Q: The target is a plasmid stabilization system protein from the Bacteroidota/Chlorobiota group.

Target sequence: MRKIILSKRASKRLEKLLEYLEFEWSFKVKNDFIKQLDKSLKRIQKYPESCEQTRFVKGLHMLVVTKQTSLFYQFDSETITIVTLFDNRMNPDTLKKETA

Starting nanobody: QVQLVETGGGLVQPGGSLRLSCTASGFTFSRKSMNWVRQAPGKGLEWLSGISSDGRYTYYADSVKGRFTISRDNAKNTLYLQMNSLQPDDTAVYFCAKGFVYLGAGQLLELGKIWGQGTQVTVSS

This is the structural model for those sequences.
């Protein structure tokens, strides 16, 4: 089974998203997201080719976790690397700081 | 700079108890979920327990459920692990950690490895 590795960018974005969901919404919202994330990660660990490749980067696949959250990943025979993620619930000010 | 300092380890007989403490600085402790992990000699890292930022929700690995209790005091920037019914297999260096997400079924995501120097727990007759 392939290991899941997050890039520094993906790790930072996920940490901020989980904090945002818990603090600005609720623990239930955060926990529900973690359950969906777990399901999605297990699917690509078993079938990493199942998600559509992006048109703009060869070998980069998009995994839709929820209506609000998508992950972008690459993989080889041993690892799946989460390159980045986007979530439309994040505070615009927080996103601005991370892109500056 | 982020610092995590673990204390409270020591030598204890089988069936005994210890309480570990972890003092945090360099970040907003009350906004971060926290975890305990351990590493036994010659083995990999094992996730033990996690706690939500406000302390209301706790999680445990099956290996420690019922024996260990995680808690936090956000006013003191301190994380705790009460360990009861200790057995020789619990011998390890114990670390408090920031930036772990437990997904269940033994899967753990590391969102930046931040933990302290650890505290040694030795369970021996």
């Amino acid at each position: 089974m392939r290991k899941i590795i997050l890039s520094k960018r993906a790790s930072k974005r996920l940490e901020k998203l989980l904090e945002y969901l818990e603090f600005e919404w609720s623990f239930k919202v955060k926990n529900d997201f973690i359950k969906q994330l777990d399901k999605s990660l297990k699917r690509i660990q078993k079938y990493p080719e199942s998600c559509e490749q992006t048109r703009f980067v060869k070998g980069l696949h998009m995994l839709v976790v929820t209506k609000q959250t998508s992950l972008f990943y690459q993989f080889d025979s041993e690892t799946i690397t989460i390159v980045t993620l986007f979530d439309n619930r994040m505070n615009p000010d927080t996103l601005k700081k991370e892109t500056a | 700079q982020v610092q995590l300092v673990e204390t409270g380890g020591g030598l204890v007989q089988p069936g005994g108890s210890l309480r570990l403490s972890c003092t945090a600085s360099g970040f907003t402790f009350s906004r971060k979920s926290m975890n305990w992990v351990r590493q036994a000699p010659g083995k990999g890292l094992e996730w033990l327990s996690g706690i939500s930022s406000d302390g209301r929700y706790t999680y445990y690995a099956d290996s420690v459920k019922g024996r260990f209790t995680i808690s936090r005091d956000n006013a003191k920037n301190t994380l705790y692990l009460q360990m009861n019914s200790l057995q020789p297999d619990d011998t390890a260096v114990y670390f408090c950690a920031k930036g772990f997400v437990y997904l269940g079924a033994g899967q753990l995501l590391e969102l930046g490895k931040i933990w302290g120097q650890g505290t040694q727990v030795t369970v021996s007759s």

A: All structures and binding outcomes here are computed predictions, not measurements.

Q: Is the R31S variant predicted to bind the target worse than the starting design?

A: Yes, far worse. The binder's Arg31, in CDR1, forms a salt bridge with target Glu19 and rests against target Phe23. Serine has neither the charge nor the reach, which may explain the loss, though the variant cannot be placed reliably on the target. The starting design remains the incumbent, the best so far.

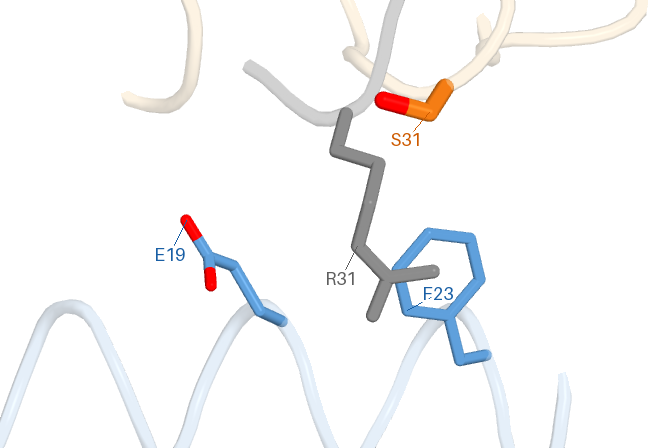
R31S beside target Glu19 and Phe23, with the old side chain gray, the new one orange and target residues blue. Throughout, dashed lines are the polar contacts of just the one model drawn; the text goes by what most predictions agree on, which may be fewer bonds.

Q: True or false: Y57P/Y102F is expected to outperform the incumbent in binding.

A: False, it is expected to underperform badly. The binder's Tyr57 in CDR2 lies against target Phe27, while its Tyr102 in CDR3 only grazes target Ile34. Proline removes an aromatic ring and constrains the backbone, a plausible cost. But the variant has no dependable pose, and the two changes cannot be separated.

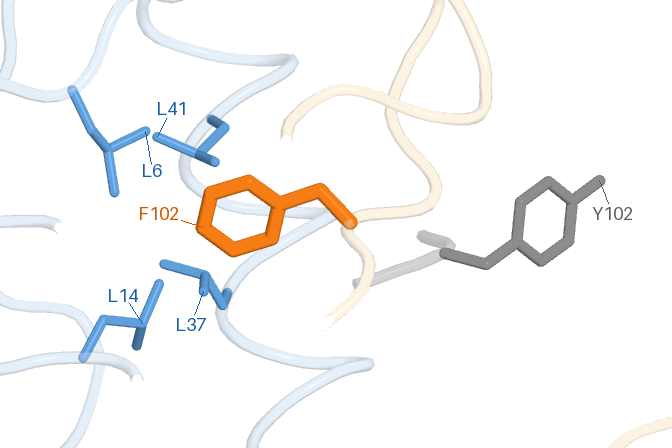
Y102F with target Leu6, Leu14, Leu37 and Leu41.

Q: Does the L108I variant hold on to the target more tightly?

A: Seemingly not; its predicted grip stays similar. Neither leucine nor isoleucine at this CDR3 position makes lasting contact with the target, consistent with a tie. The incumbent stays.

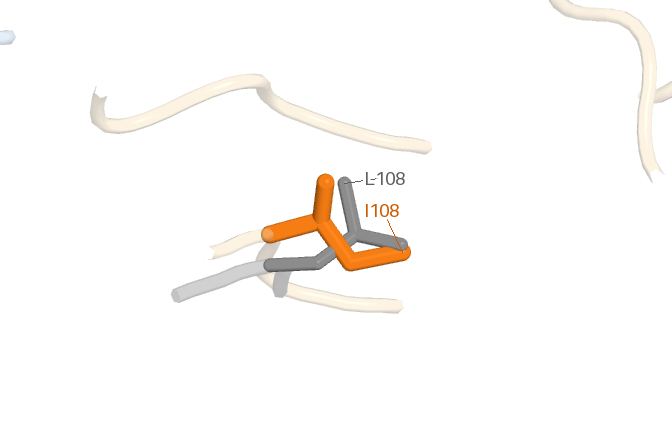
L108I, with no target residue near enough to draw.

Q: Would R31L/S33K likely compromise the binder's hold?

A: Yes, severely, according to the prediction. In CDR1, leucine cannot reproduce Arg31's salt bridge to target Glu19. The binder's Ser33 just brushes target Lys30, so a lysine there might add crowding and charge repulsion. Either change could be responsible, and the new contacts are too uncertain to read.

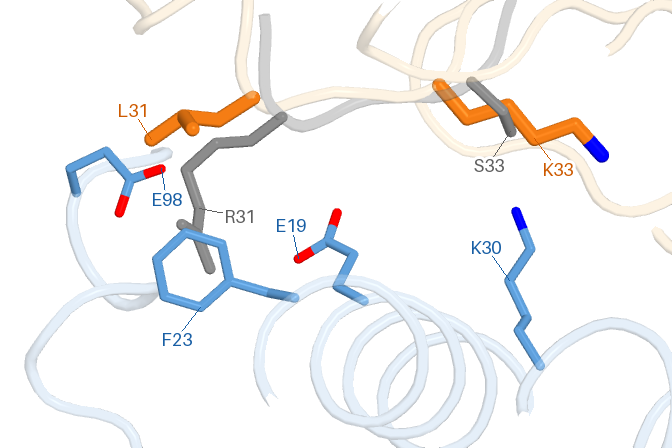
R31L/S33K with target Glu19, Phe23, Lys30 and Glu98.

Q: Is Y57M/L111N going to bind the target worse?

A: Yes, it is predicted to be far worse. The binder gives up the Tyr57 ring against target Phe27, along with CDR3's Leu111, which nestles against Ser11, Leu14 and Glu15 on a target helix. Polar asparagine probably covers that patch poorly, but no reliable pose emerges, and neither change can be blamed alone.

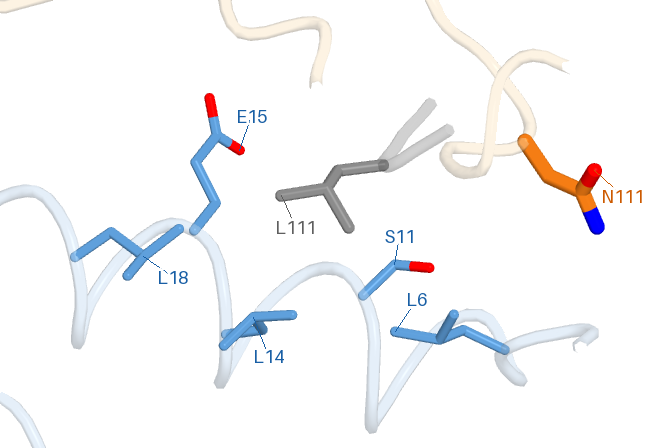
L111N laid onto the earlier design's pose, with target Leu6, Ser11, Leu14, Glu15 and Leu18.

Q: True or false: G104P/K113A would outperform the incumbent in binding.

A: True, by a large predicted margin. Both changes lie in CDR3. The binder's Gly104 has no stable contact, whereas Pro104 sits against target Asp38. Its neighbor Ala105 gains a backbone hydrogen bond to that aspartate and meets target Lys42, although binder Val101 loses touch with target Ile34. Position 113 has no lasting contact as lysine or alanine.

Proline may stiffen the loop in a shape that suits the target helix, but a contribution from K113A cannot be excluded. Both changes carry forward in the new incumbent.

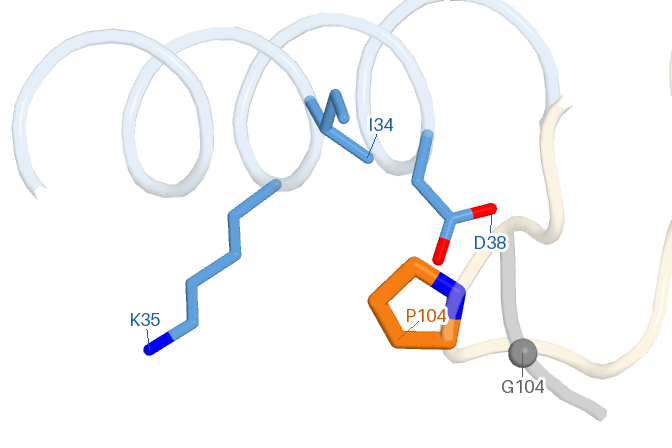
G104P with target Ile34, Lys35 and Asp38.

Q: Does adding S30M make the binder hold on more tightly?

A: Seemingly not; the modelled grip is much the same. The binder's Ser30 in CDR1 only skims target Phe23, and the longer methionine finds no regular partner, so its extra hydrophobic surface apparently goes unused. The change is not kept.

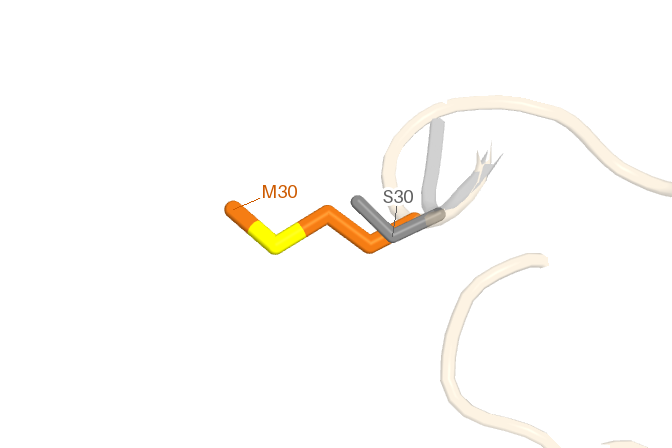
S30M, with no target residue close enough to show.

Q: Would A105S likely compromise the hold on the target?

A: Unlikely; the hold is predicted to tighten. The binder's Ser105 keeps alanine's backbone hydrogen bond to target Asp38 and its contact with target Lys42, and adds a side-chain hydrogen bond to the same aspartate. A small hydroxyl can donate to a carboxylate without needing much room, which probably explains the gain. A105S joins the incumbent.

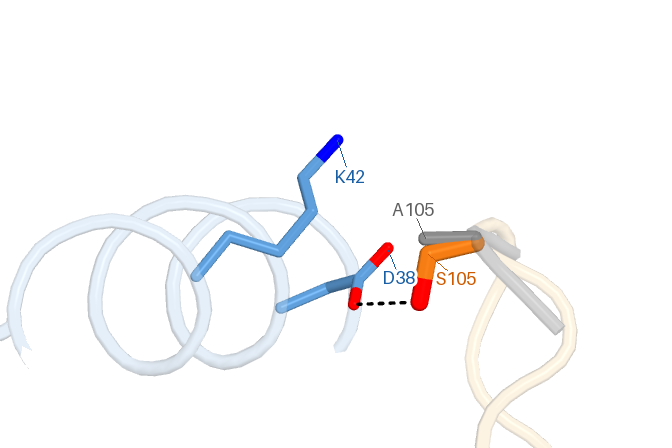
A105S with target Asp38 and Lys42.

Q: Is the R31S/Y57H variant going to bind worse?

A: No, about equally in the prediction. The binder's Ser31 loses arginine's salt bridge to target Glu19 and its contact with target Phe23, retaining only a faint touch on the glutamate. Binder His57 still offers target Phe27 a ring. Meanwhile, binder Lys32 and Tyr59 gain packing against target Glu19 and Phe27, respectively.

Those contacts, or the altered CDR3, may cushion a change that costs the starting design dearly. The incumbent keeps Arg31 and Tyr57.

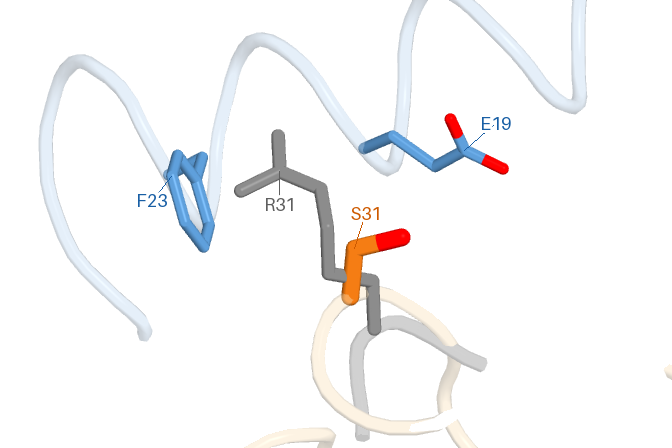
R31S with target Glu19 and Phe23.

Q: True or false: the E110N variant would outperform the incumbent.

A: True, it is predicted to bind better. At this CDR3 position, glutamate and asparagine alike only graze target Leu6 and Ser11, so the contacts do not explain the gain. Shedding a negative charge might help near a target face bearing Glu15 and Asp38, but that is conjecture. E110N carries forward.

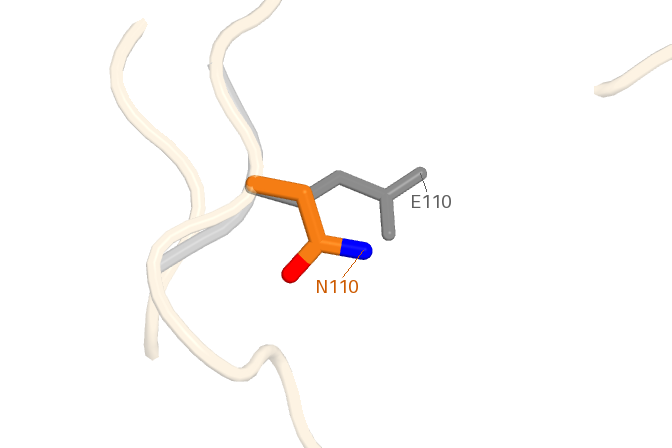
E110N, with no target residue within drawing range.

Q: Does S53Y/P104H hold on to the target more tightly?

A: Seemingly not; its computed grip loosens greatly. In CDR2, Tyr53 still meets target Phe23 but replaces serine's hydrogen bond to target Glu22 with simple packing. In CDR3, where proline just rests on target Asp38, His104 hydrogen bonds to target Asp38 and Gln45 and also reaches target Leu41 and Lys42.

The pose shifts, however. Binder Phe100 gains target Leu18 and Glu19, and binder Tyr102 gains target Ile34, but the salt bridges from binder Arg31 to target Glu19 and binder Lys32 to target Glu15 disappear. The bulkier pair may be levering CDR1 off its acidic partners. The incumbent stands.

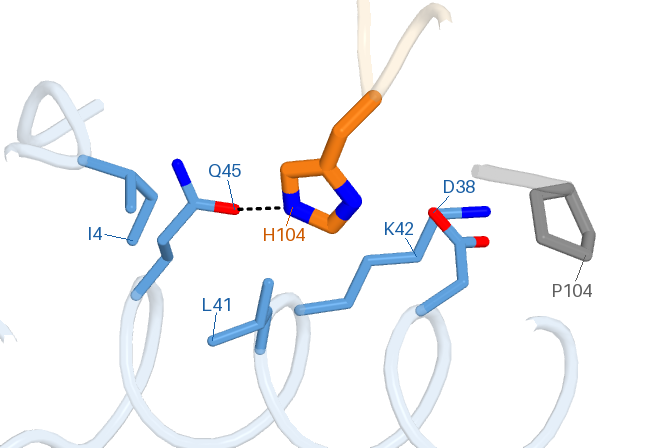
P104H, with the old binder laid onto the new pose, beside target Ile4, Asp38, Leu41, Lys42 and Gln45.

Q: Would R31S/P104G likely compromise the binder's hold?

A: Yes, a weaker hold is expected. The binder's Ser31 lacks the salt bridge and only brushes target Glu19 and Phe23, while its Gly104 gives up proline's contact with target Asp38. Binder Ser53 also leaves target Phe23, though binder Leu109 picks up target Leu6. Since R31S is tolerated alongside Y57H, suspicion falls on the more flexible CDR3, without proof. Neither change is kept.

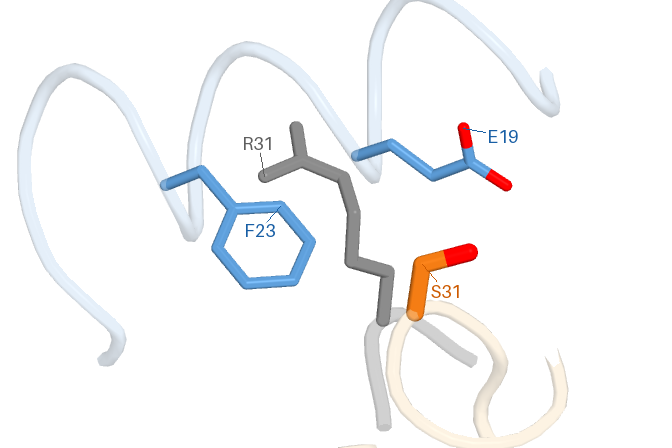
R31S next to target Glu19 and Phe23.

Q: Is the Y57P/Y102T variant going to bind the target worse?

A: Yes, its predicted binding is worse. The binder's Pro57 no longer engages target Phe27, and its Thr102 touches target Ile34 as lightly as tyrosine does. Binder Ser53 loses target Phe23, suggesting that CDR2 loosens. Binder Pro104 gains target Ile34 and Lys35, and binder Asp54 escapes the like charge of target Glu22, but these apparently do not compensate. Lost aromatic packing is a plausible cause, though Y57P again comes with a second change.

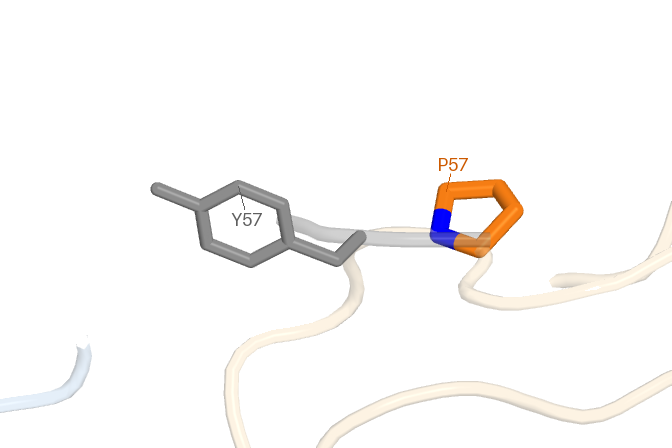
Y57P, with the old binder laid onto the new pose and no target residue near enough to draw.

Q: True or false: L108I, made on the present incumbent, would outperform it.

A: False, it is predicted to underperform. Neither side chain has a steady target partner, and binder Leu109 even gains contact with target Leu6, so the contacts leave the loss unexplained. A change that ties in one background can cost something in another.

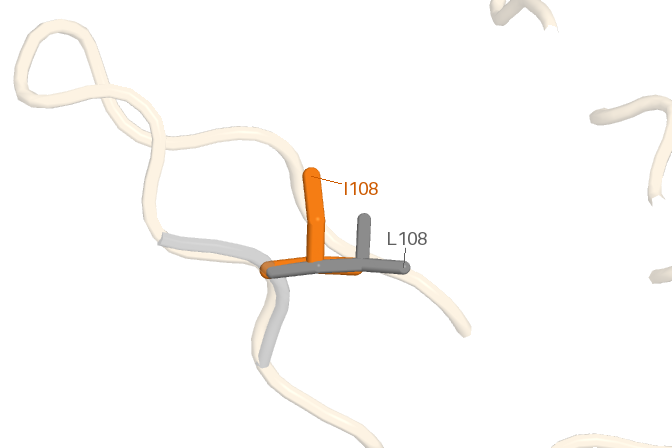
L108I, without any target residue close enough to appear.

Q: Does the T58S variant grip the target more tightly?

A: Seemingly not; the predicted grip stays similar. The binder's Thr58 lies between the CDR2 tyrosines that meet target Phe27, but neither it nor serine engages the target steadily. Its methyl group seems dispensable, and the incumbent is unchanged.

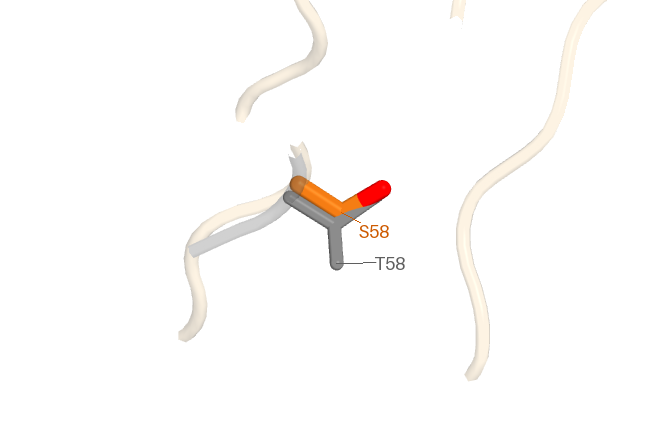
T58S, with no target residue near enough to show.

Q: Would L103R likely compromise the hold on the target?

A: Yes, the modelled hold weakens. The binder's Leu103 in CDR3 lies against target Asp38. Arginine keeps that contact and adds a salt bridge there, a hydrogen bond to target Gln45 and packing with target Leu41, while binder Pro104 gains target Lys35. These contacts do not account for a loss. Perhaps stripping water from a charged, flexible side chain and fixing it in place costs more than they repay. Leucine stays.

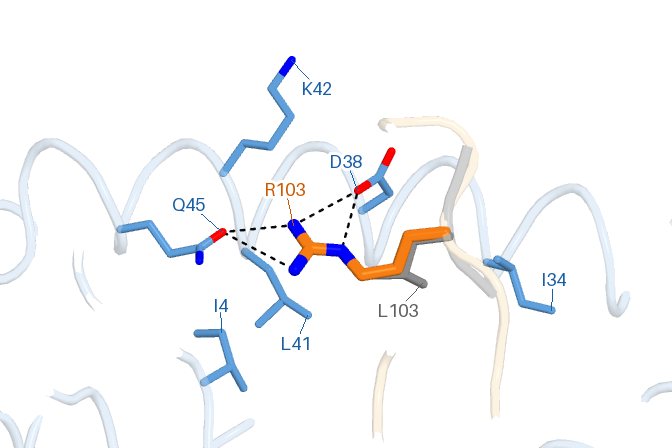
L103R with target Ile4, Ile34, Asp38, Leu41, Lys42 and Gln45.

Q: Is the L103N variant going to bind worse?

A: Yes, far worse in the prediction. The binder's Asn103 keeps leucine's contact with target Asp38 and adds a hydrogen bond to it. With both arginine and asparagine losing despite new polar bonds, the likely inference is that this position prefers a hydrophobic side chain, even beside an acidic residue.

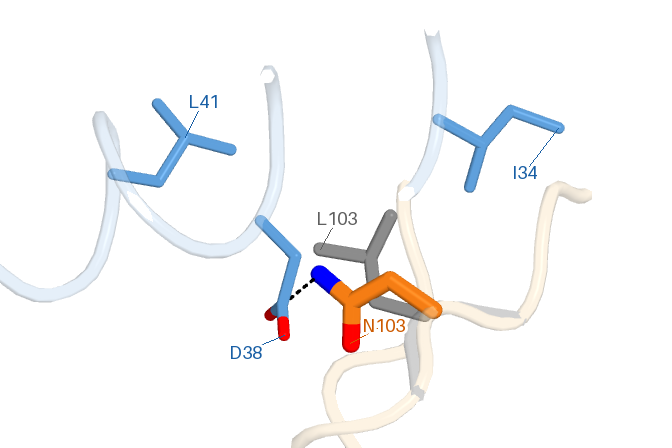
L103N with target Ile34, Asp38 and Leu41.

Q: Which design comes out best overall?

A: The one carrying G104P/A105S/E110N/K113A, all in CDR3. It is predicted to bind far better than the starting nanobody, and its interface is modelled with confidence.

Final sequence: QVQLVETGGGLVQPGGSLRLSCTASGFTFSRKSMNWVRQAPGKGLEWLSGISSDGRYTYYADSVKGRFTISRDNAKNTLYLQMNSLQPDDTAVYFCAKGFVYLPSGQLLNLGAIWGQGTQVTVSS

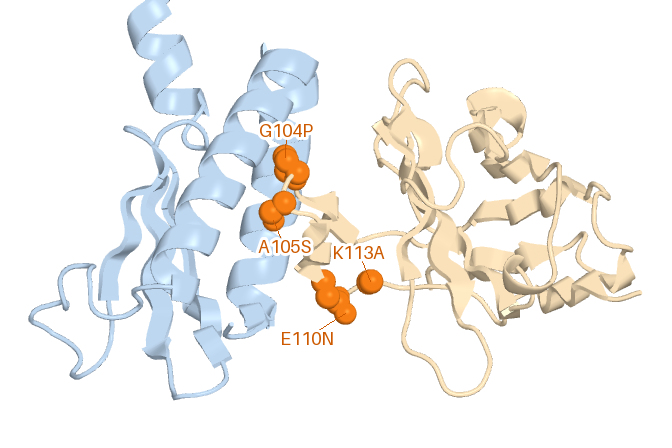
The whole final complex, with the target pale blue, the binder pale orange and side chains that differ from the start as orange spheres.

Q: What does this target want from a binder?

A: The predictions favor positive charge facing the target's Glu15 and Glu19, supplied by binder Arg31, Lys32 and Lys98, although the need for Arg31 depends on the rest of the design. They favor rings at binder positions 57 and 59 against target Phe27, and a small hydrogen-bonding residue at 53 facing target Glu22.

In CDR3, they favor hydrophobic Leu103, rigid Pro104 and the small hydroxyl of Ser105 around target Asp38, with neutral asparagine over glutamate at 110. Binder Gln107 hydrogen bonds to target Gln45. Nonpolar side chains complete the modelled interface: binder Val101 on target Leu18, binder Leu109 on target Ile4 and Leu41, and binder Leu111 around target Leu14.

They argue against polar or charged replacements for binder Leu103, isoleucine at 108, and the combinations that put proline at 57, asparagine at 111, glycine back at 104 or bulky rings at both 53 and 104. An added hydrogen bond appears most useful when it leaves the existing packing and salt bridges intact.